# Shaping an antibody Fv against a YlxR domain protein

The target is a YlxR domain-containing protein from Propionibacteriaceae: MNPQRTCIGCRAVDDQTTLVRLVRQGVTVVDGTSPRLPGRGAYVHSHCLELAERRHAIRRAFGPGAELDPAARSVILRSGS

The starting binder is an antibody Fv: VH: DVQLKQSGPGLVQPSQSLSITCTVSGFSSTEYEDHWVRQSPGKGLEWLGVIYDDGNTDYNAAFISRLTISKDNSKSQVFFKMNSLQANDTGIYYCGRDVLNINKEYWGQGTSVTVSS VL: DIQMTQTTSSLSASLGDRVTISCRASQDIYKLVNWYQQKPDGTVKLLIYYANRLESGVPSRFSGSGSGTDYSLTISNLEQEDIATYFCQQGKSSPYTFGGGTKLEIK

The predicted pose of the binder on its target:
Amino acid sequence: MNPQRTCIGCRAVDDQTTLVRLVRQGVTVVDGTSPRLPGRGAYVHSHCLELAERRHAIRRAFGPGAELDPAARSVILRSGS
Amino acid sequence: DVQLKQSGPGLVQPSQSLSITCTVSGFSSTEYEDHWVRQSPGKGLEWLGVIYDDGNTDYNAAFISRLTISKDNSKSQVFFKMNSLQANDTGIYYCGRDVLNINKEYWGQGTSVTVSS
Amino acid sequence: DIQMTQTTSSLSASLGDRVTISCRASQDIYKLVNWYQQKPDGTVKLLIYYANRLESGVPSRFSGSGSGTDYSLTISNLEQEDIATYFCQQGKSSPYTFGGGTKLEIK
């Protein structure tokens, strides 16, 4: 409840615990939720990941060249589809 | 304040093309996307497609063969072109802008299109 | 394509009433549902996104609820300006389909 974050897919504000935290490590974006990875985070519902991709929200959040790690993508999609 | 103003013909003959221009004023954000929707007596509201701020598009598969959405950022204009209109394409066509950074959606006034049989 | 069904096509109510408009999706849409108001003059406005989030500038007498496949819009304390047709739309999967609409009349 206290930490509220905006999902980069649907743009809804929600409790941080309902969201996956994405973090850029080098050129790759990974799941930095648990354990919490250092760095600037962007947040997404697992069920909004495909929407976030269509909206180019990962590149918008982390800059040019940022790409979601395919393994992380697969795990996140399984929890939200 | 953000306004979307639509222009385009109201009467179209069968097999001709429909072109609508949506002009956006009062806007300075770079995080937006523009959607097109129509409303017809036979099919109600239908989502037609979207153009993102970077110029990429996504289309309803039912329209992809005859629909082109494009834009001119220097003029704050979004263009809708649909080819090969038939009578069942009669309806009201809307543009809408979703401004992502403020979570606000704005709609044009609609363009009433009649395709004569 | 995901189908959105509004089984009630029209609805009559009195000023001050509470009404609920229902919408059902053919599959789980994870609260990715919008509610729109279309006035008789054709003006369209987003009311609710993500099932229950109120769009800026929309009166608090509008609220949304639901999860999974079943969603609803509630209008409390009906006012004359609420005469409109109300549509749900799913945002889960392209094409982003709409329900058939529910026309609200004030008697």
């Amino acid at each position: 409840m206290n930490p509220q974050r905006t999902c980069i897919g649907c743009r809804a504000v929600d409790d941080q615990t309902t969201l996956v935290r994405l973090v850029r490590q080098g050129v790759t974006v990974v799941d930095g939720t648990s354990p919490r990875l250092p760095g600037r985070g962007a947040y997404v519902h697992s069920h909004c990941l495909e929407l976030a991709e269509r909206r180019h929200a990962i590149r918008r959040a982390f800059g040019p060249g940022a790409e979601l790690d395919p393994a992380a993508r697969s795990v996140i999609l399984r929890s939200g589809s | 304040d953000v306004q979307l103003k639509q222009s385009g013909p109201g009467l179209v003959q069968p097999s001709q093309s429909l072109s609508i221009t949506c002009t956006v004023s009062g806007f300075s954000s770079t995080e937006y996307e523009d959607h097109w929707v129509r409303q017809s007596p036979g099919k109600g509201l239908e989502w037609l497609g979207v153009i993102y701020d970077d110029g990429n598009t996504d289309y309803n598969a039912a329209f992809i063969s005859r629909l082109t959405i494009s834009k001119d950022n220097s003029k704050s204009q979004v263009f809708f072109k649909m080819n090969s209109l038939q009578a069942n394409d009669t309806g009201i066509y809307y543009c809408g802008r979703d401004v992502l950074n403020i979570n606000k959606e704005y709609w044009g006034q609609g363009t009433s299109v009649t395709v004569s049989s | 394509d995901i189908q959105m069904t509004q089984t009630t096509s029209s609805l009559s109510a009195s000023l001050g009433d509470r009404v609920t408009i229902s919408c059902r999706a053919s599959q789980d849409i994870y609260k990715l549902v919008n509610w729109y108001q279309q006035k008789p003059d054709g003006t369209v406005k987003l009311l609710i996104y993500y099932a229950n989030r109120l769009e800026s500038g929309v009166p608090s007498r509008f609220s949304g609820s639901g999860s999974g496949t079943d969603y609803s819009l509630t209008i409390s304390n009906l006012e004359q300006e609420d005469i409109a047709t109300y549509f749900c739309q799913q945002g889960k999967s392209s094409p982003y389909t709409f329900g058939g609409g529910t026309k609200l009349e004030i008697k």

Heavy- and light-chain residues carry the prefixes H: and L:, target residues carry none, and numbering is sequential along each chain. The site spans a strand from R11 to D14, the loop residue H45, a helical region from H47 to R60, and the terminal G80 and S81. The heavy chain mainly faces R11, R55, H56 and R60, while the light chain covers the strand, H45 and H47.

Every structure and effect described here is computed by a prediction model, not measured. Each mutant is built on and compared with the baseline, the best design so far.

## The light-chain tyrosines

Once L:Y50M is in the sequence, predicted affinity is far lower. In CDR-L2, L:Y50 packs against C10, A12 and H45 and hydrogen-bonds to H45 and H47. Methionine offers neither a flat ring nor a hydroxyl, and the mutant finds no reliable binding position, suggesting that a greasy side chain is not enough here.

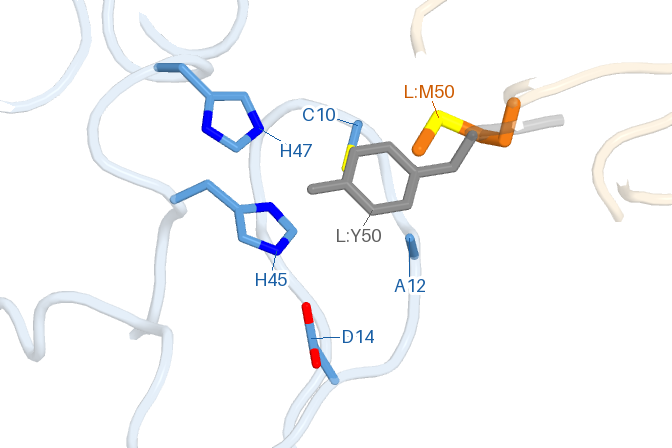
L:Y50M near C10, A12, H45 and H47, with the old side chain gray, the new one orange and target residues blue. In every panel, a dashed line is a polar contact in that particular model; only those that persist from model to model count as bonds in the text.

With H:Y52F/L:Y50R, modelled binding comes out much weaker than for the baseline. H:Y52, in CDR-H2, lies against R54, R55 and H56, and phenylalanine keeps its ring. Arginine is the more drastic swap, bringing a positive charge toward the two histidines. However, the complex is too uncertain to interpret, and the two effects cannot be separated.

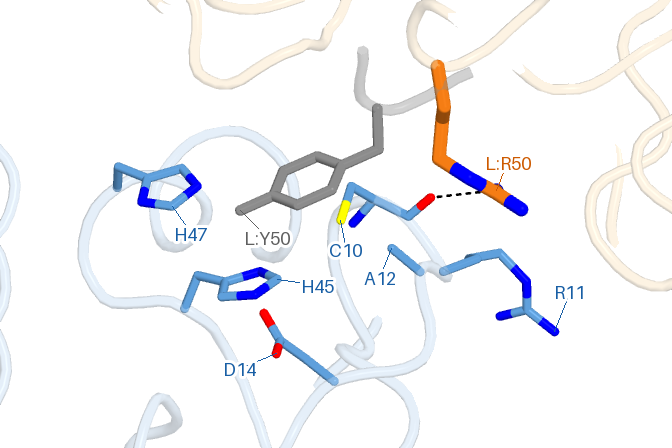
L:Y50R near C10, A12, H45 and H47.

Under L:Y30F/L:K92T, the predicted interface becomes far weaker. L:Y30, in CDR-L1, rests on H47, G80 and S81. Both it and L:K92, in CDR-L3, make hydrogen bonds involving backbone atoms, to H47 and R54 respectively. The swaps remove a hydroxyl and a long, charged side chain, but without a dependable model neither can be singled out.

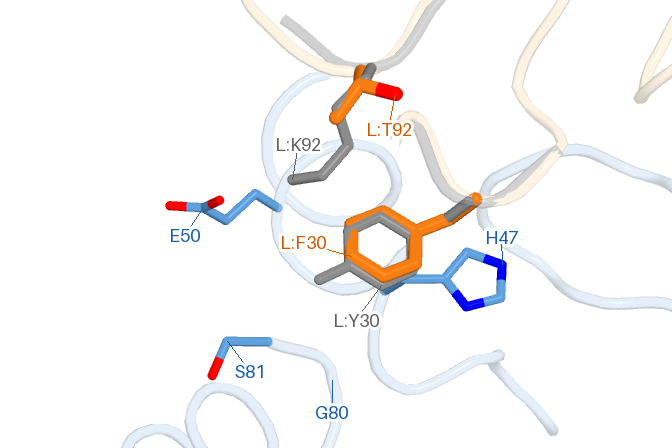
L:Y30F/L:K92T near H47, E50, G80 and S81.

## The surfaces around H56, H45 and L51

As long as H:D54G is included, the binder is expected to underperform the baseline badly. H:D54 sits in CDR-H2 against H56, and the mutant has no well-defined placement on the target. That modest contact hardly explains so large a loss. Glycine may also loosen the loop, and it removes a negative charge facing an arginine-rich surface.

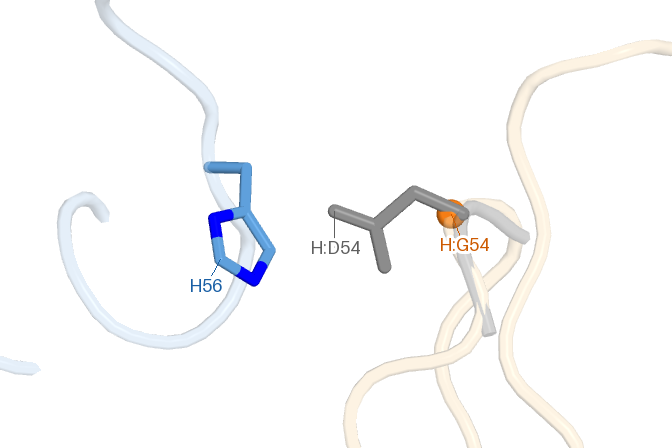
H:D54G near H56, with the mutant laid onto the baseline's pose.

The binder next receives H:E33G/H:Y52H, and the predicted outcome is a steep decline. H:E33, in CDR-H1, packs against R55 and forms a salt bridge with it, which glycine cannot do. Histidine puts a smaller, more polar ring beside the same arginine. No trustworthy complex emerges, and either swap could be responsible.

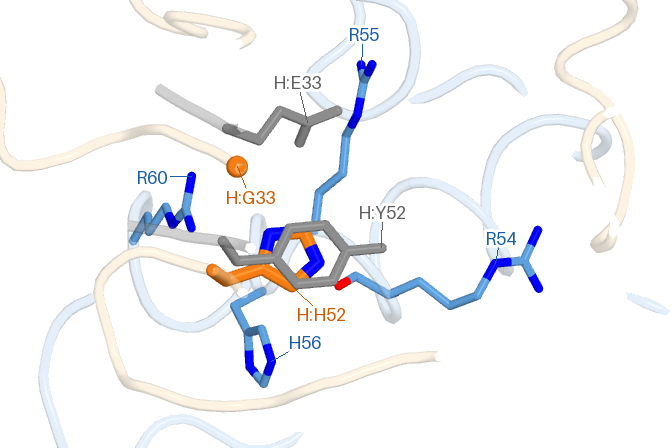
H:E33G/H:Y52H near R54, R55, H56 and R60.

The L:Y50K mutant is predicted to bind far more weakly than the baseline, and its position on the target is again unresolved. Lysine can donate hydrogen bonds but cannot reproduce the ring's fit against C10, A12 and H45. Together with the methionine result, this suggests that the position needs the tyrosine's shape, perhaps along with its hydroxyl.

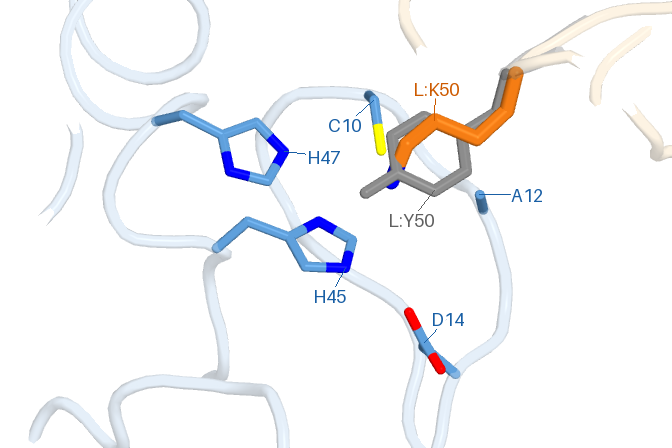
L:Y50K near C10, A12, H45 and H47.

Once L:G91M is in place, predicted affinity is higher, and this mutant becomes the baseline. The CDR-L3 glycine only grazes L51, and methionine lightly brushes both L51 and R55. Elsewhere, H:Y52 gains a hydrogen bond to the R54 backbone, H:N56 packs against H56, and L:R53 against A12. Since methionine itself touches so little, the benefit may come from how it seats the surrounding loops.

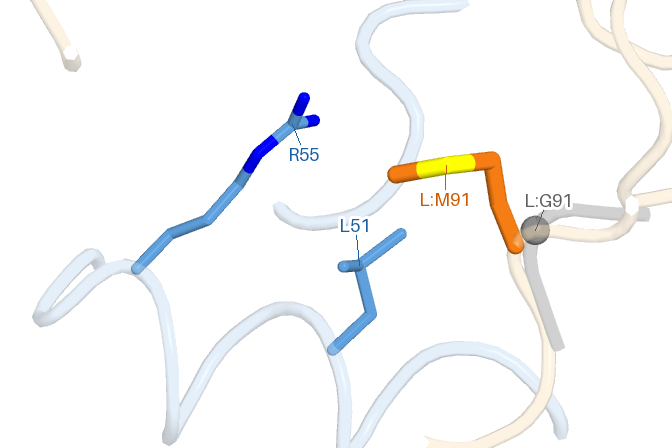
L:G91M near L51 and R55.

## Contacts with R60, C48 and R11

With H:E31Y/H:D54E, computed binding comes out stronger, and both swaps are carried forward. In CDR-H1, H:Y31 keeps the glutamate's packing against R60 and adds a hydrogen bond to the R55 backbone. H:E54 preserves a salt bridge that the aspartate makes with R59 in the baseline, while trading a hydrogen bond to H56 for packing. Nearby contacts shift too: H:N56 gains a bond to the R54 backbone as H:Y52 loses one. Aromatic rings often pack well against arginine, but the credit belongs to the pair.

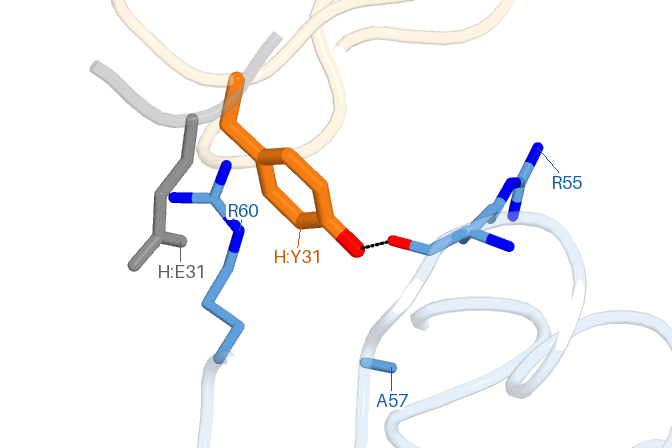
H:E31Y near R55, A57 and R60.

Under L:L32M, the modelled interface is neither stronger nor weaker, so leucine stays. Both side chains pack against H47 and C48 from CDR-L1. This patch appears to accept either branched or straight hydrophobic chains of about this size.

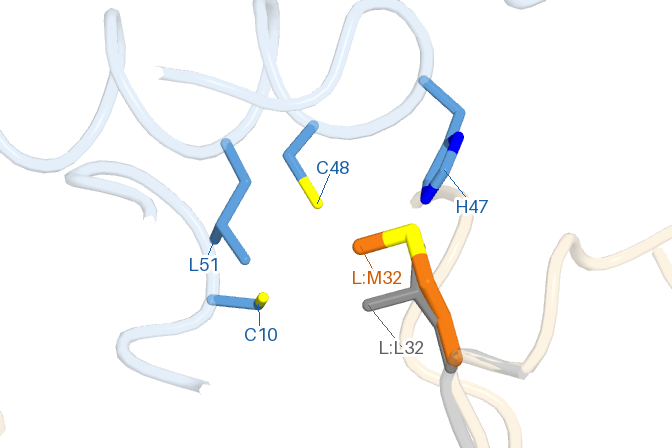
L:L32M near C10, H47, C48 and L51.

With H:T30S/H:Y31R included, the binder is expected to underperform the baseline. Serine, like threonine, makes only glancing contact with R60. H:R31 retains the tyrosine's packing and its bond to the R55 backbone, but places a positive charge close to R60. Repulsion is a plausible cause, although the arginine is not tested alone.

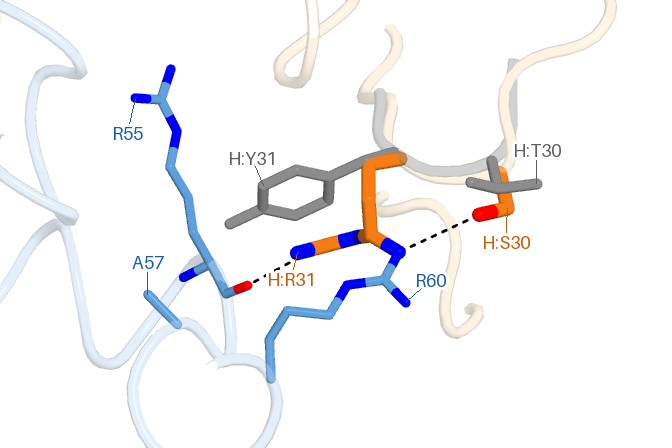
H:T30S/H:Y31R near R55, A57 and R60.

The next change is H:L100M/L:Y30G, and the predicted result is a large decline. H:L100, in CDR-H3, packs against R55 and bonds to R11 through its backbone. L:Y30 covers H47 and G80 and bonds to the S81 backbone. Glycine strips away that whole side chain, but the mutant cannot be placed with confidence, and methionine may contribute to the loss.

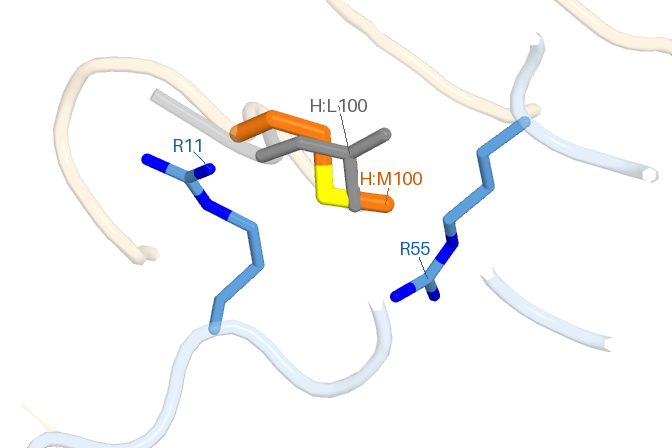
H:L100M near R11 and R55, with the mutant laid onto the baseline's pose.

The H:L100F mutant is predicted to show weaker binding than the baseline. Phenylalanine packs against both R11 and R55, yet the backbone hydrogen bond to R11 disappears, as do the H:N56 bond to R54 and the L:L32 contact with H47. The bulkier ring may push the loop out of its preferred position.

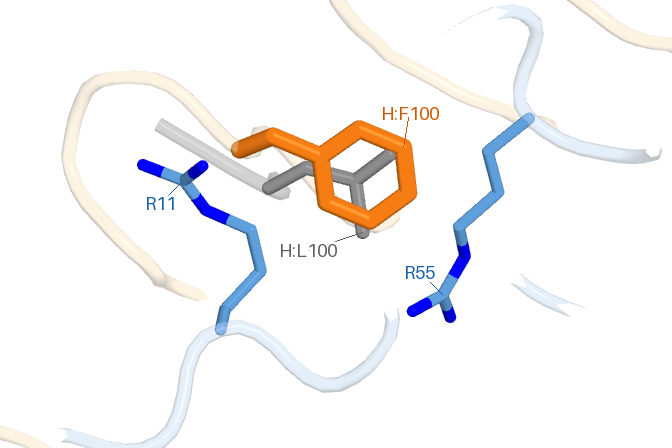
H:L100F near R11 and R55.

## The strand, the helix and the target's tail

Once L:Y49V is introduced, predicted affinity is essentially unchanged, and the baseline stands. This framework tyrosine touches A12, whereas valine makes no lasting contact. H:N103 also lets go of R11, and L:Y30 loses its bond to S81. The contacts do not explain why these losses cost so little.

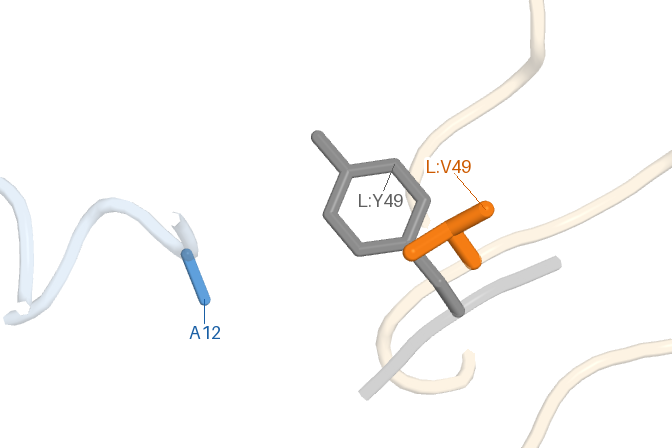
L:Y49V near A12.

With H:Y52L, modelled binding comes out stronger, giving a new baseline. Leucine gives up the tyrosine's hydrogen bond and packing with R54, and lies against R55 and H56. H:E33 now gains a salt bridge with R54 and packs against R55, while the H:T30 backbone bonds to R60. Although H:N56 loses its bond to R54, the smaller side chain may let the charged groups pair more effectively.

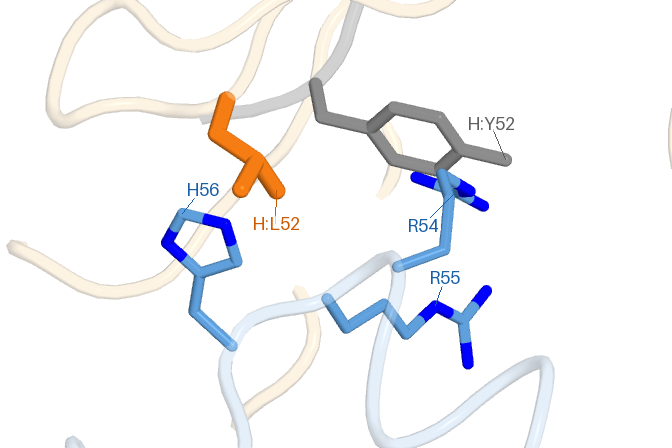
H:Y52L near R54, R55 and H56.

Under L:Y30S/L:Y49Q, the predicted interface becomes much weaker. Serine still touches H47 but no longer reaches G80 or S81, and glutamine leaves A12. L:K92 also exchanges a salt bridge with E50 for a bond to the H47 backbone. Because valine is tolerated at L:49, the missing ring at L:30 is the likelier cause, though neither swap is isolated.

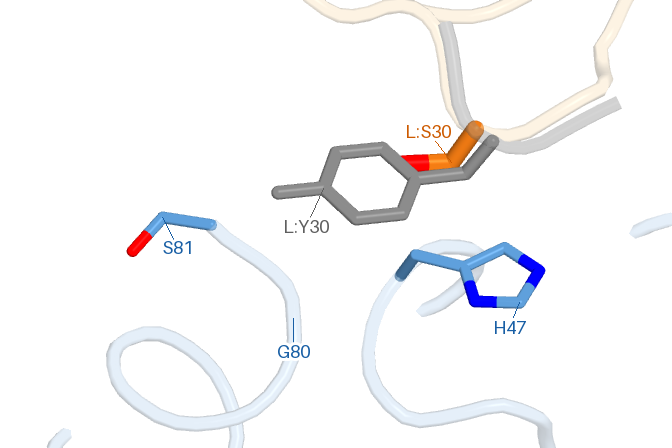
L:Y30S near H47, G80 and S81.

As long as L:Y30F is the only swap, the binder is expected to track the baseline closely, so tyrosine is retained. Phenylalanine still packs against H47, G80 and S81. The bond to S81 goes, and a backbone bond to H47 appears. The hydroxyl thus seems dispensable, which casts suspicion on L:K92T in the earlier pairing, although that mutant has a different background.

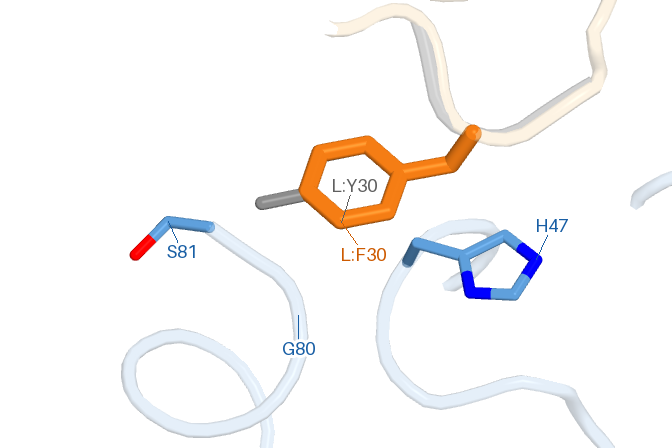
L:Y30F near H47, G80 and S81.

A swap is made in CDR-H2, H:L52D, and the prediction is no real change, so leucine remains. Aspartate exchanges packing against R55 and H56 for a salt bridge with R60, while the H:T30 bond to R60 and the H:E54 bond to H56 are lost. The new charge pairing appears roughly to offset these losses.

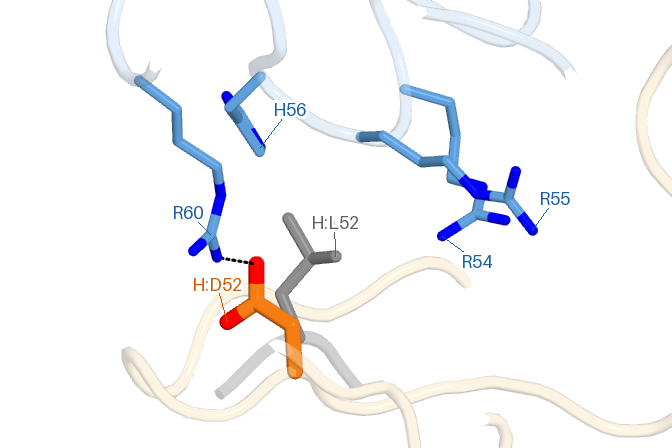
H:L52D near R54, R55, H56 and R60.

## What the target asks of a binder

The best design carries H:E31Y/H:Y52L/H:D54E/L:G91M and is predicted, in a confidently modelled complex, to bind far better than the starting Fv: VH: DVQLKQSGPGLVQPSQSLSITCTVSGFSSTYYEDHWVRQSPGKGLEWLGVILDEGNTDYNAAFISRLTISKDNSKSQVFFKMNSLQANDTGIYYCGRDVLNINKEYWGQGTSVTVSS VL: DIQMTQTTSSLSASLGDRVTISCRASQDIYKLVNWYQQKPDGTVKLLIYYANRLESGVPSRFSGSGSGTDYSLTISNLEQEDIATYFCQQMKSSPYTFGGGTKLEIK

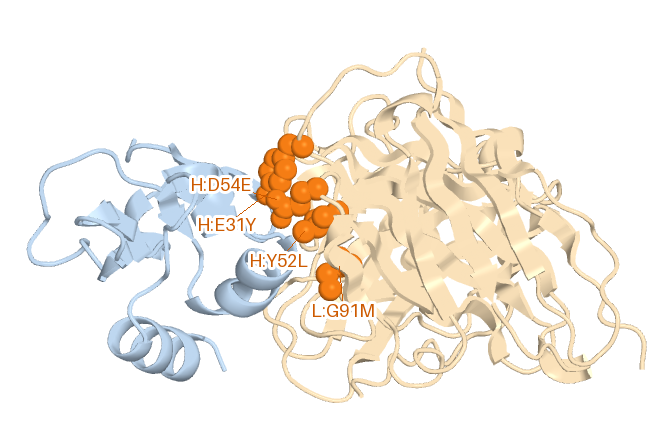
The whole final complex, with the target pale blue, the binder pale orange and side chains that differ from the start as orange spheres.

Along the arginine-rich helix, the predictions favor acidic partners mixed with packing residues. H:E33 pairs with R54 and R55, H:D98 with R55, and H:D53 with R60, although none is tested alone. Tyrosine at H:31 and glutamate at H:54 are favored as a pair. At H:52, the smaller leucine or aspartate is preferred to tyrosine, and at H:100, leucine is preferred to phenylalanine.

On the light chain, the predictions favor tyrosine at L:50 against H45 and H47, an aromatic ring at L:30 over the target's tail, a medium-sized hydrophobic residue at L:32, and methionine rather than glycine at L:91. Keeping L:K92 opposite E50 looks prudent, while L:49 tolerates a smaller residue.

They argue against flexible replacements for L:Y50 and against glycine at H:54. With less certainty, since the evidence comes from paired swaps, they also discourage small residues at L:30 and positive charge beside R60.